The binding site on the regulatory protein RecX from Actinobaculum poses a mixed chemical problem. Tyrosine rings and aliphatic side chains lie among acidic and basic residues, spread over helices and loops, so a partner has to cover nonpolar surface while accommodating the polar groups beside it. The binder in this series was an 80-residue helical minibinder.

Target sequence: MAGRHKKEFDPQELTREQHVERAKEILYRQLDARDRSRCELAEKLAAKLVPEGVAQQVLAEFESVGYVDDAKFARVYVRSRLAGRAMSRQRLRLELRQKGVDDALISAALERVDPEAELEGAIELAEKKLRASSGDPLAAKRRAYGMLARRGFSSEQCSKALRVALARIEQGE

Starting binder sequence: GLTLEQRFQLRQQFRGLIVEVLEGLSDEQREYLRELSKKARTPEDFEEAVEKFEEVAKGIPSESTKEDIEEFRELIRRFA

Computed backbone of the complex, before any changes:
């Protein structure tokens, strides 16, 4: 008897043990692709119809052996985002909150961000934006300010970054 | 070959190497190393990945990276 129909997937037909093994496979695949927060993984398990009790059990197991670690996730996230481009600490905090990382862990990860390096990043962003702008200089300055503000830099940081960036452009011409 | 967990452990340890030198890498170098990690499936693939990591990270000072590379190679041998 060859060629039976493939059985449609039905999570309600799985035993608890089958759900546990399936949850582990899902977590390994998600973590193979990139680091993920506990919250992101919990959401993925729920989306794959893993029962909540099983999901919490498997996440706790992965936490106990260090495969899931939100403190490490936050630290690596901050380093990776700053290596790619300049970002404010306020913006990084918002992004980590959206990933469900606890506020204490976010604060610990952000403690290592040098305020002088943060400001220098803002200056470089402003300089790049101003050099790419044409037309009215006042309008260009306003657009650069708005760009910095949307990235979460304080008004003091925005003003200082623009002042320094404009001075650098004037000297580098 | 490598079990799912063994491959995961090697990939995680390799990503840790990348993080150690992250600021010294260009965007292209970061992407290259991450693709090597993503594609690696066999112990030989991970041996090649660490060889390429050493080439890319040459000249980036890190004493702890040298020790971590040795640990990574030992883990590959253990799983092989």
């Amino acid at each position: 008897m060859a060629g039976r129909h493939k059985k449609e997937f039905d999570p309600q037909e799985l035993t608890r043990e089958q759900h546990v093994e399936r949850a582990k496979e899902i977590l390994y695949r998600q973590l193979d692709a990139r680091d993920r927060s506990r919250c992101e993984l919990a959401e993925k398990l729920a989306a794959k119809l893993v029962p909540e009790g099983v999901a919490q059990q498997v996440l706790a197991e992965f936490e106990s052996v260090g495969y899931v670690d939100d403190a490490k996730f936050a630290r690596v996230y901050v380093r990776s985002r700053l290596a790619g481009r300049a970002m404010s600490r306020q913006r990084l905090r918002l992004e980590l909150r959206q990933k469900g990382v606890d506020d204490a862990l976010i604060s610990a990860a952000l403690e290592r961000v040098d305020p002088e390096a943060e400001l220098e990043g803002a200056i470089e962003l402003a300089e790049k934006k101003l050099r790419a702008s044409s037309g009215d200089p006042l309008a260009a300055k306003r657009r650069a300010y708005g760009m910095l503000a949307r990235r979460g830099f304080s008004s003091e940081q925005c003003s200082k970054a623009l002042r320094v960036a404009l001075a650098r452009i004037e000297q580098g011409e | 070959g490598l079990t799912l967990e063994q491959r995961f452990q090697l990939r995680q340890q390799f990503r840790g190497l990348i993080v150690e030198v992250l600021e010294g890498l260009s965007d292209e170098q970061r992407e290259y190393l991450r693709e090597l990690s993503k594609k690696a499936r066999t112990p030989e693939d991970f041996e090649e990945a660490v060889e390429k990591f050493e080439e890319v990270a040459k000249g980036i000072p890190s004493e702890s990276t040298k020790e971590d590379i040795e640990e990574f190679r030992e883990l590959i041998r253990r799983f092989a």

Every structure and binding outcome here was computed, and none was measured. Each round altered the current lead, meaning the best design up to that point, and was compared with it.

## Round 1: R11K

Under R11K, predicted affinity for the target went up. Binder Arg11, in helix 1, had rested against target Asp32 and formed a salt bridge with it, and lysine kept both interactions. Nearby, binder Arg15 moved its packing from target Asp32 to Arg34. The smaller cation may have let its neighbour settle better. This variant became the current lead.

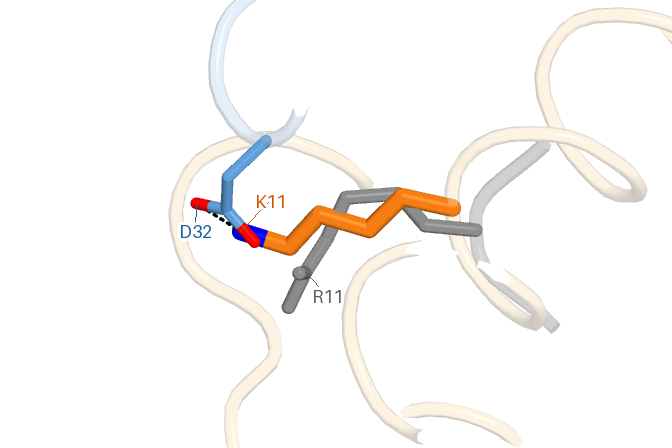
R11K beside target Asp32, with the old side chain in gray, the new one in orange and target residues in blue. Here and below, any dashes link polar atoms that lie close in one sampled model; the description keeps to bonds found in a majority of the models.

## Round 2: F8Q

For F8Q, the affinity prediction was a steep decline from the current lead. Binder Phe8, in helix 1, had nestled against target Tyr28, Leu31 and Tyr67, and the glutamine variant could not be placed reliably. A polar amide is probably a poor cover for two rings and a leucine.

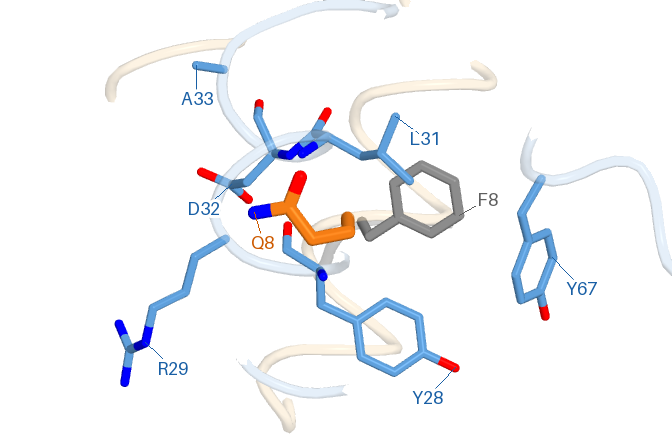
F8Q laid onto the earlier pose, with target residues including Tyr28, Leu31 and Tyr67.

## Round 3: L4F/F8N/D27L

L4F/F8N/D27L was predicted to disfavor binding strongly. In the lead, binder Leu4 lay against target Glu25, Tyr28 and Arg29, Phe8 covered the tyrosine patch, and Asp27 in helix 2 grazed target Ala83 and Gly84. No dependable pose emerged. Another polar residue at position 8 is a plausible cause, but the three changes were not separated.

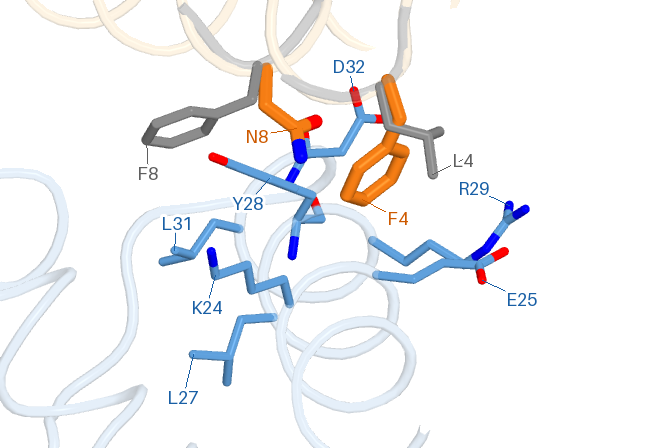
F8N and L4F laid onto the earlier pose, near target Glu25, Tyr28, Arg29 and Leu31.

## Round 4: E5L/R30S/K38L

The E5L/R30S/K38L variant's modelled grip was about as tight as before. Binder Leu5 still touched target Tyr28 but lacked the glutamate's hydrogen bonds to Tyr28 and Tyr67. In helix 2, Ser30 gave up the arginine's bond to the target Ala83 backbone and only brushed Arg79, while Leu38 gained contact with target Arg34. The pose shifted, exchanging several helix 1 contacts as well. Gains and losses may have cancelled, and the changes were not kept.

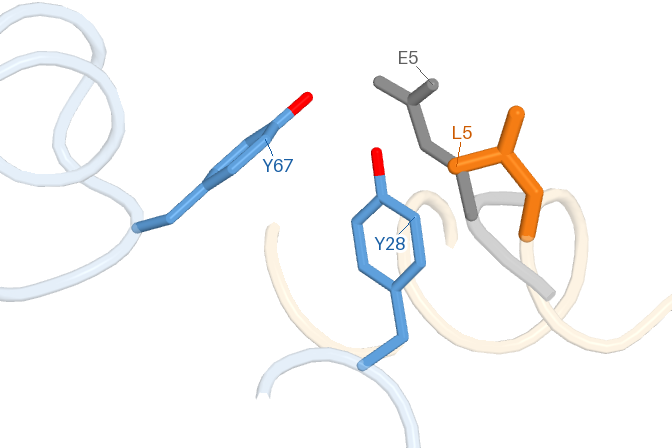
E5L beside target Tyr28 and Tyr67.

## Round 5: R15K

R15K gave a binder predicted to be much looser than the current lead. Binder Arg15, in helix 1, had hydrogen-bonded to the backbone of target Leu31 and Asp32, leaned on Arg34 and paired with Asp35. With lysine, the binding mode was uncertain. Since the charge was preserved, the site probably depends on arginine's reach and its ability to donate several hydrogen bonds from one flat group.

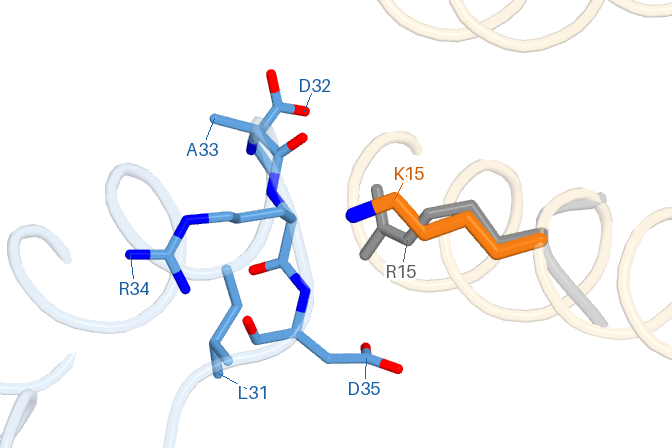
R15K laid onto the earlier pose, alongside target Leu31 through Asp35.

## Round 6: E20V

The prediction for E20V placed it far below the current lead. Binder Glu20, in helix 1, had only skimmed target Arg79, and valine made no consistent target contact. The contacts do not explain so large a drop. Valine's low helix propensity or the loss of a negative charge near the arginine might have contributed.

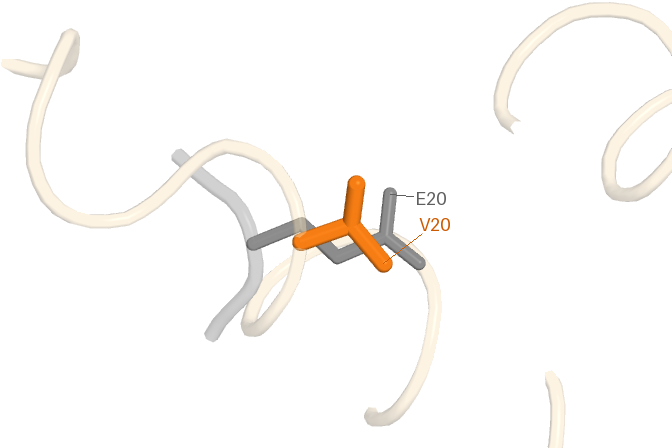
E20V, with no target residue close enough to be drawn.

## Round 7: R15Q

Under R15Q, computed affinity fell sharply, and the variant had no well-defined position on the target. Glutamine can donate hydrogen bonds, but it is neutral and shorter than arginine. It presumably could not replace binder Arg15 in linking the backbone of target Leu31 and Asp32 with the charge of Asp35.

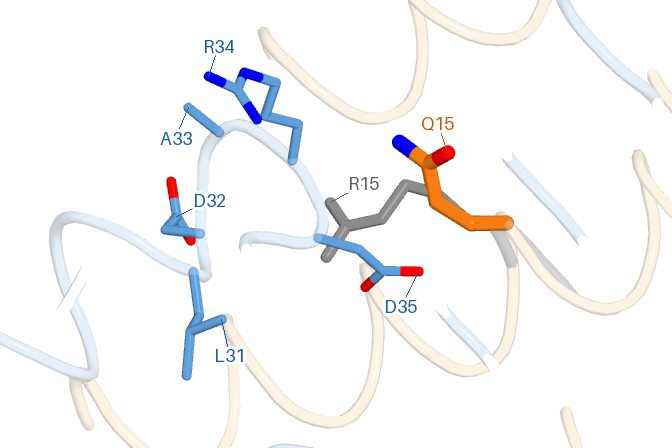
R15Q laid onto the earlier pose, alongside target Leu31 through Asp35.

## Round 8: F8I/E23W/R34Y

For F8I/E23W/R34Y, expected affinity showed a large decline. The changes replaced the binder ring on target Tyr28, Leu31 and Tyr67, removed the salt bridge from binder Glu23 to target Arg79, and altered binder Arg34, a helix 2 residue in marginal contact with target Ser80. The resulting complex was too uncertain to interpret, and no single change can be blamed.

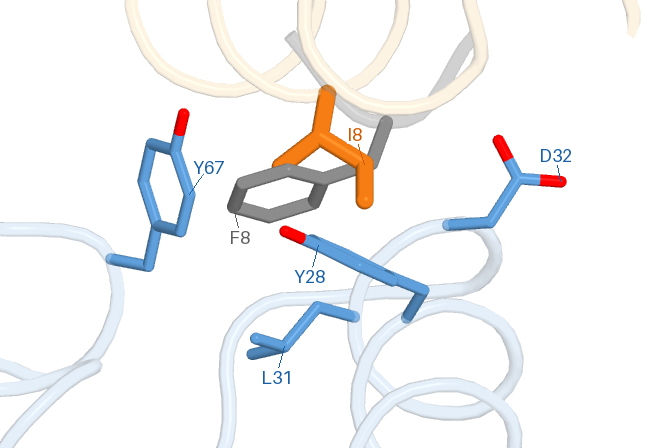
F8I with target Tyr28, Leu31, Asp32 and Tyr67.

## Round 9: L4E/F8E/L22Y

L4E/F8E/L22Y weighed heavily against binding in the prediction. Binder Leu4 and Phe8 had both packed against target Tyr28, while Leu22, farther along helix 1, sat on target Arg79, Ser80 and Ala83. The variant found no convincing fit. Two new carboxylates near target Glu25 and Asp32 could be repelled, and tyrosine might crowd the leucine's site, though neither effect was isolated.

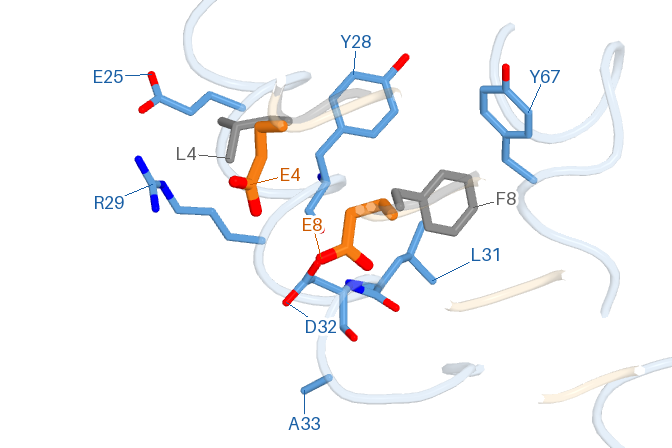
L4E and F8E laid onto the earlier pose, near target Glu25, Tyr28, Asp32 and Tyr67.

## Round 10: K11W

The K11W variant's predicted grip was far looser than before. Binder Lys11 had formed a salt bridge with target Asp32, and the tryptophan variant yielded no trustworthy pose. A bulky, mostly nonpolar ring is probably hard to accommodate beside that carboxylate.

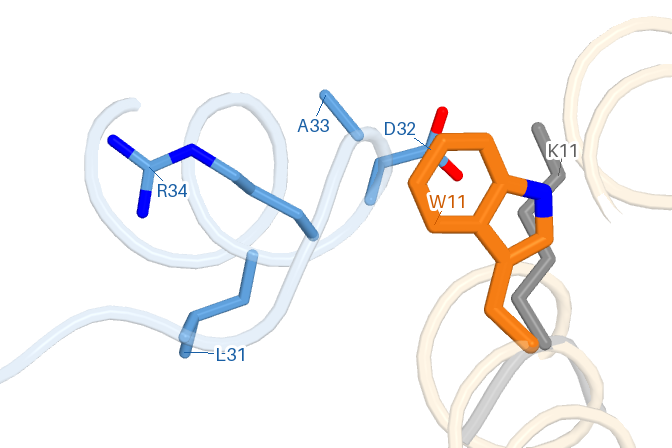
K11W laid onto the earlier pose, alongside target Leu31 through Arg34.

## Round 11: E5S

E5S produced a binder expected to be much weaker than the current lead. Binder Glu5, in helix 1, had both packed against and hydrogen-bonded to target Tyr28 and Tyr67. With serine, the binder's placement was unresolved. Serine is probably too short to do either job, whereas the leucine of round 4, accompanied by other changes, had at least preserved packing on Tyr28.

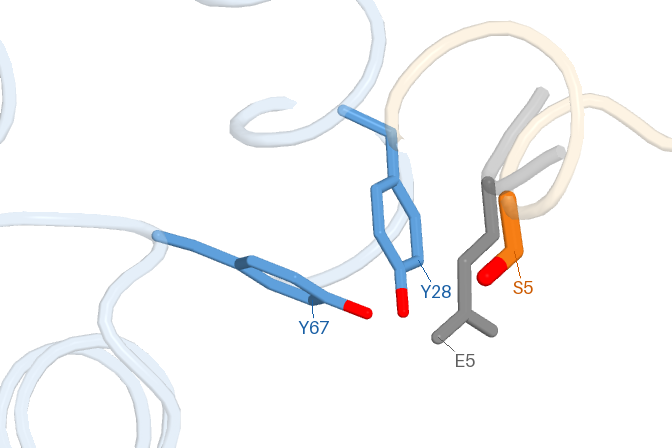
E5S beside target Tyr28 and Tyr67.

## Round 12: K11A

The computed ranking put K11A above the current lead. Binder Lys11 had packed against target Asp32 and paired with its charge, while alanine hardly reached it. The salt bridge was evidently dispensable in this background, although the contacts do not account for the gain. Alanine's small size and strong helix propensity may have helped. The Ala11 variant became the current lead.

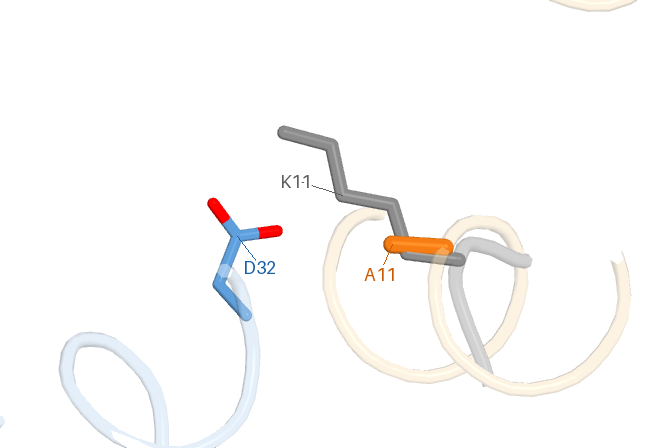
K11A beside target Asp32.

## Round 13: F8I/R15H/V19H

Under F8I/R15H/V19H, predicted affinity dropped steeply. Binder Phe8 had covered the tyrosine patch, Arg15 had held the target segment from Leu31 to Asp35, and Val19 had touched target Val76 while hydrogen-bonding through its backbone to Arg79. With three sites along helix 1 altered together and no reliable pose, their shares of the loss are unknown.

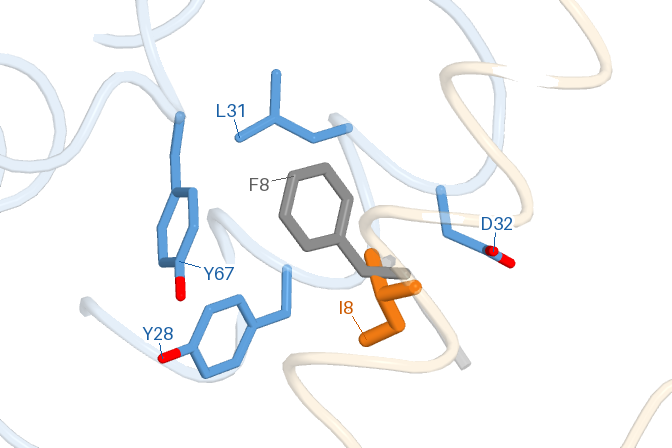
F8I among target Tyr28, Leu31, Asp32 and Tyr67.

## Round 14: F8M

For F8M, the modelled result was a large decline in affinity from the current lead. The contacts of binder Phe8 with target Tyr28, Leu31 and Tyr67 gave way to an ill-defined complex. Methionine is nonpolar but more flexible than phenylalanine, and in this background, with binder Gln9 and Ala11 nearby, nonpolar character alone was apparently not enough.

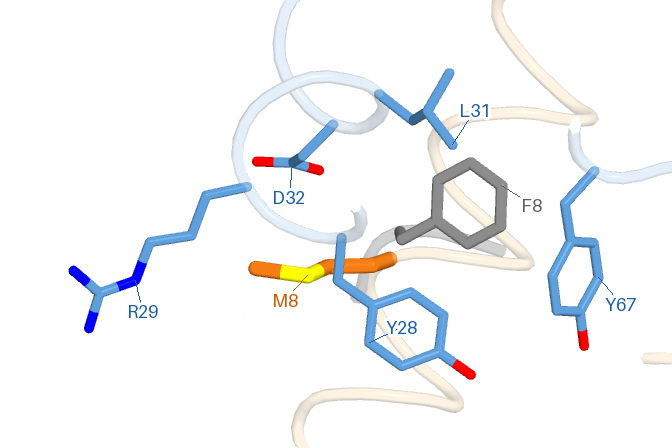
F8M with target Tyr28, Arg29, Leu31, Asp32 and Tyr67.

## Round 15: R15E/D27G/R30Y

R15E/D27G/R30Y was computed to be strongly unfavorable for binding. Binder Glu15 put a negative charge near target Asp35, the arginine's former partner, and paired with target Lys72 instead. Binder Tyr30 lost the hydrogen bond to the target Ala83 backbone, and both it and Gly27 made only glancing contacts.

The pose shifted, adding contacts with target Lys72 and Arg75, but binder Leu4 left target Glu25 and Arg29, and binder Glu5 lost its bond to Tyr67. Charge reversal may have driven the move, though it was not tested alone.

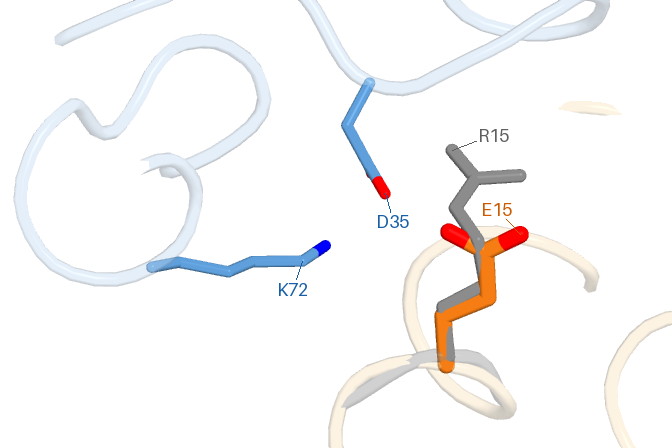
R15E with target Asp35 and Lys72, the old binder laid onto the new pose.

## Round 16: F8M/Q9L/A11K

The F8M/Q9L/A11K variant's predicted grip was tighter than before. Binder Met8 covered target Tyr28, Leu31 and Tyr67, as phenylalanine had, and also reached Asp32. Binder Leu9 exchanged the glutamine's hydrogen bond to Tyr67 for packing against it, and Lys11 restored the salt bridge with Asp32. Elsewhere, binder Val19 gained packing on target Arg79.

Methionine alone had fared badly in round 14, so its effect appears to depend on its neighbours. Leu9 may supply extra nonpolar cover while Lys11 secures the charged edge of the patch, but their contributions were not separated. All three changes were carried into the current lead.

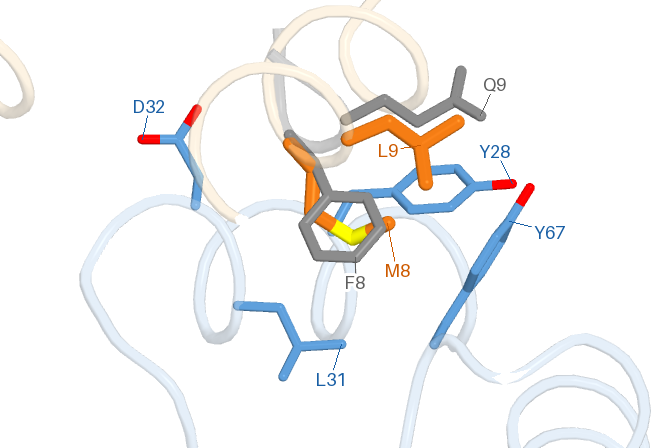
F8M and Q9L with target Tyr28, Leu31, Asp32 and Tyr67.

## Round 17: K11L

K11L resulted in a far looser predicted binder than the current lead. It removed the charge that binder Lys11 had offered target Asp32, and no credible pose remained. Because alanine had done well earlier, charge loss may not be the whole reason. Leucine, like tryptophan, may put unwelcome nonpolar bulk beside the carboxylate, or the Met8 background may rely more on lysine.

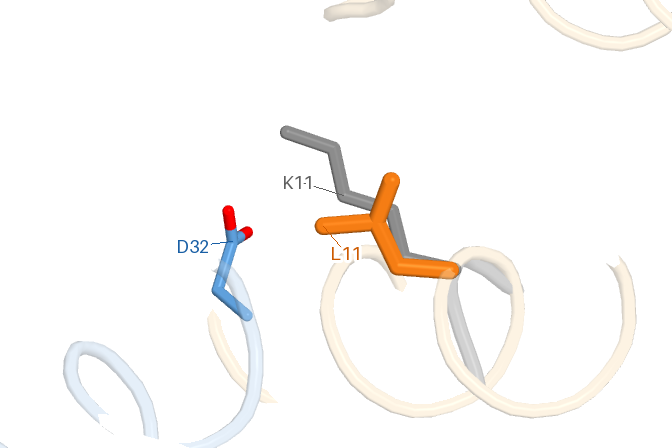
K11L laid onto the earlier pose, beside target Asp32.

## Round 18: E5V

The prediction for E5V placed it below the current lead. Binder Val5 still packed against target Tyr28 but lost the glutamate's contact with Tyr67 and its hydrogen bonds to both tyrosines. A short nonpolar side chain seems able to do only part of the glutamate's work, and the change was not kept.

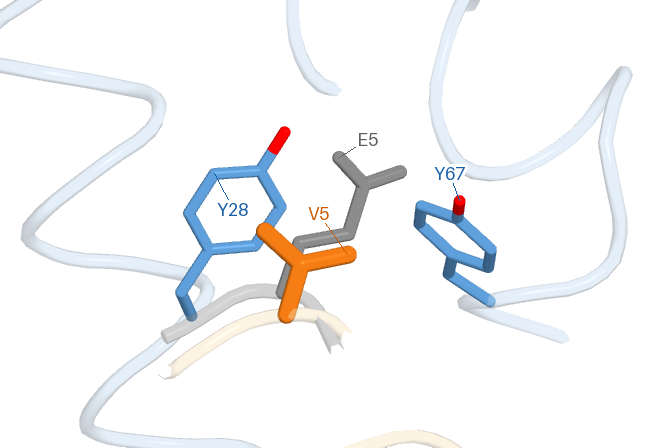
E5V beside target Tyr28 and Tyr67.

## The best design and what the target favors

The best design came from round 16. It differed from the start by F8M/Q9L/R11K and was predicted to bind far better, with a confidently modelled interface.

Final binder sequence: GLTLEQRMLLKQQFRGLIVEVLEGLSDEQREYLRELSKKARTPEDFEEAVEKFEEVAKGIPSESTKEDIEEFRELIRRFA

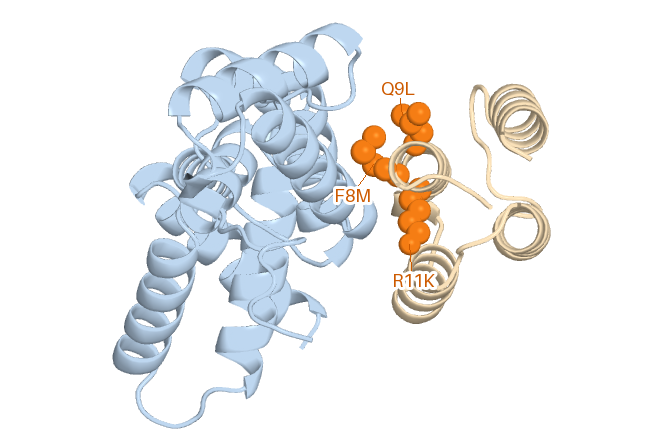
The whole final complex, with the target in pale blue, the binder in pale orange and the side chains that differ from the start as orange spheres.

The predictions favored an interface carried mainly by binder helix 1. Around target Tyr28, Leu31 and Tyr67, they favored nonpolar cover from binder positions 4 and 8, with Glu5 hydrogen-bonding to both tyrosines. Position 8 worked as phenylalanine, or as methionine when accompanied by Leu9 and Lys11.

Along the target segment from Leu31 to Asp35, they favored arginine at binder position 15, where even lysine was no substitute, and lysine or alanine at position 11. In the final model, binder Arg7 also paired with target Asp32, and binder Gln12 bonded to the Tyr67 backbone. At the target helix spanning Val76 to Ala83, binder Val19 and Leu22 supplied packing, Glu23 a salt bridge and Arg30 a hydrogen bond to the backbone, although none of these four was changed alone.

The predictions argued against polar residues at binder position 8, short side chains at 5, large nonpolar ones at 11, valine in place of Glu20, and every tested replacement of Arg15.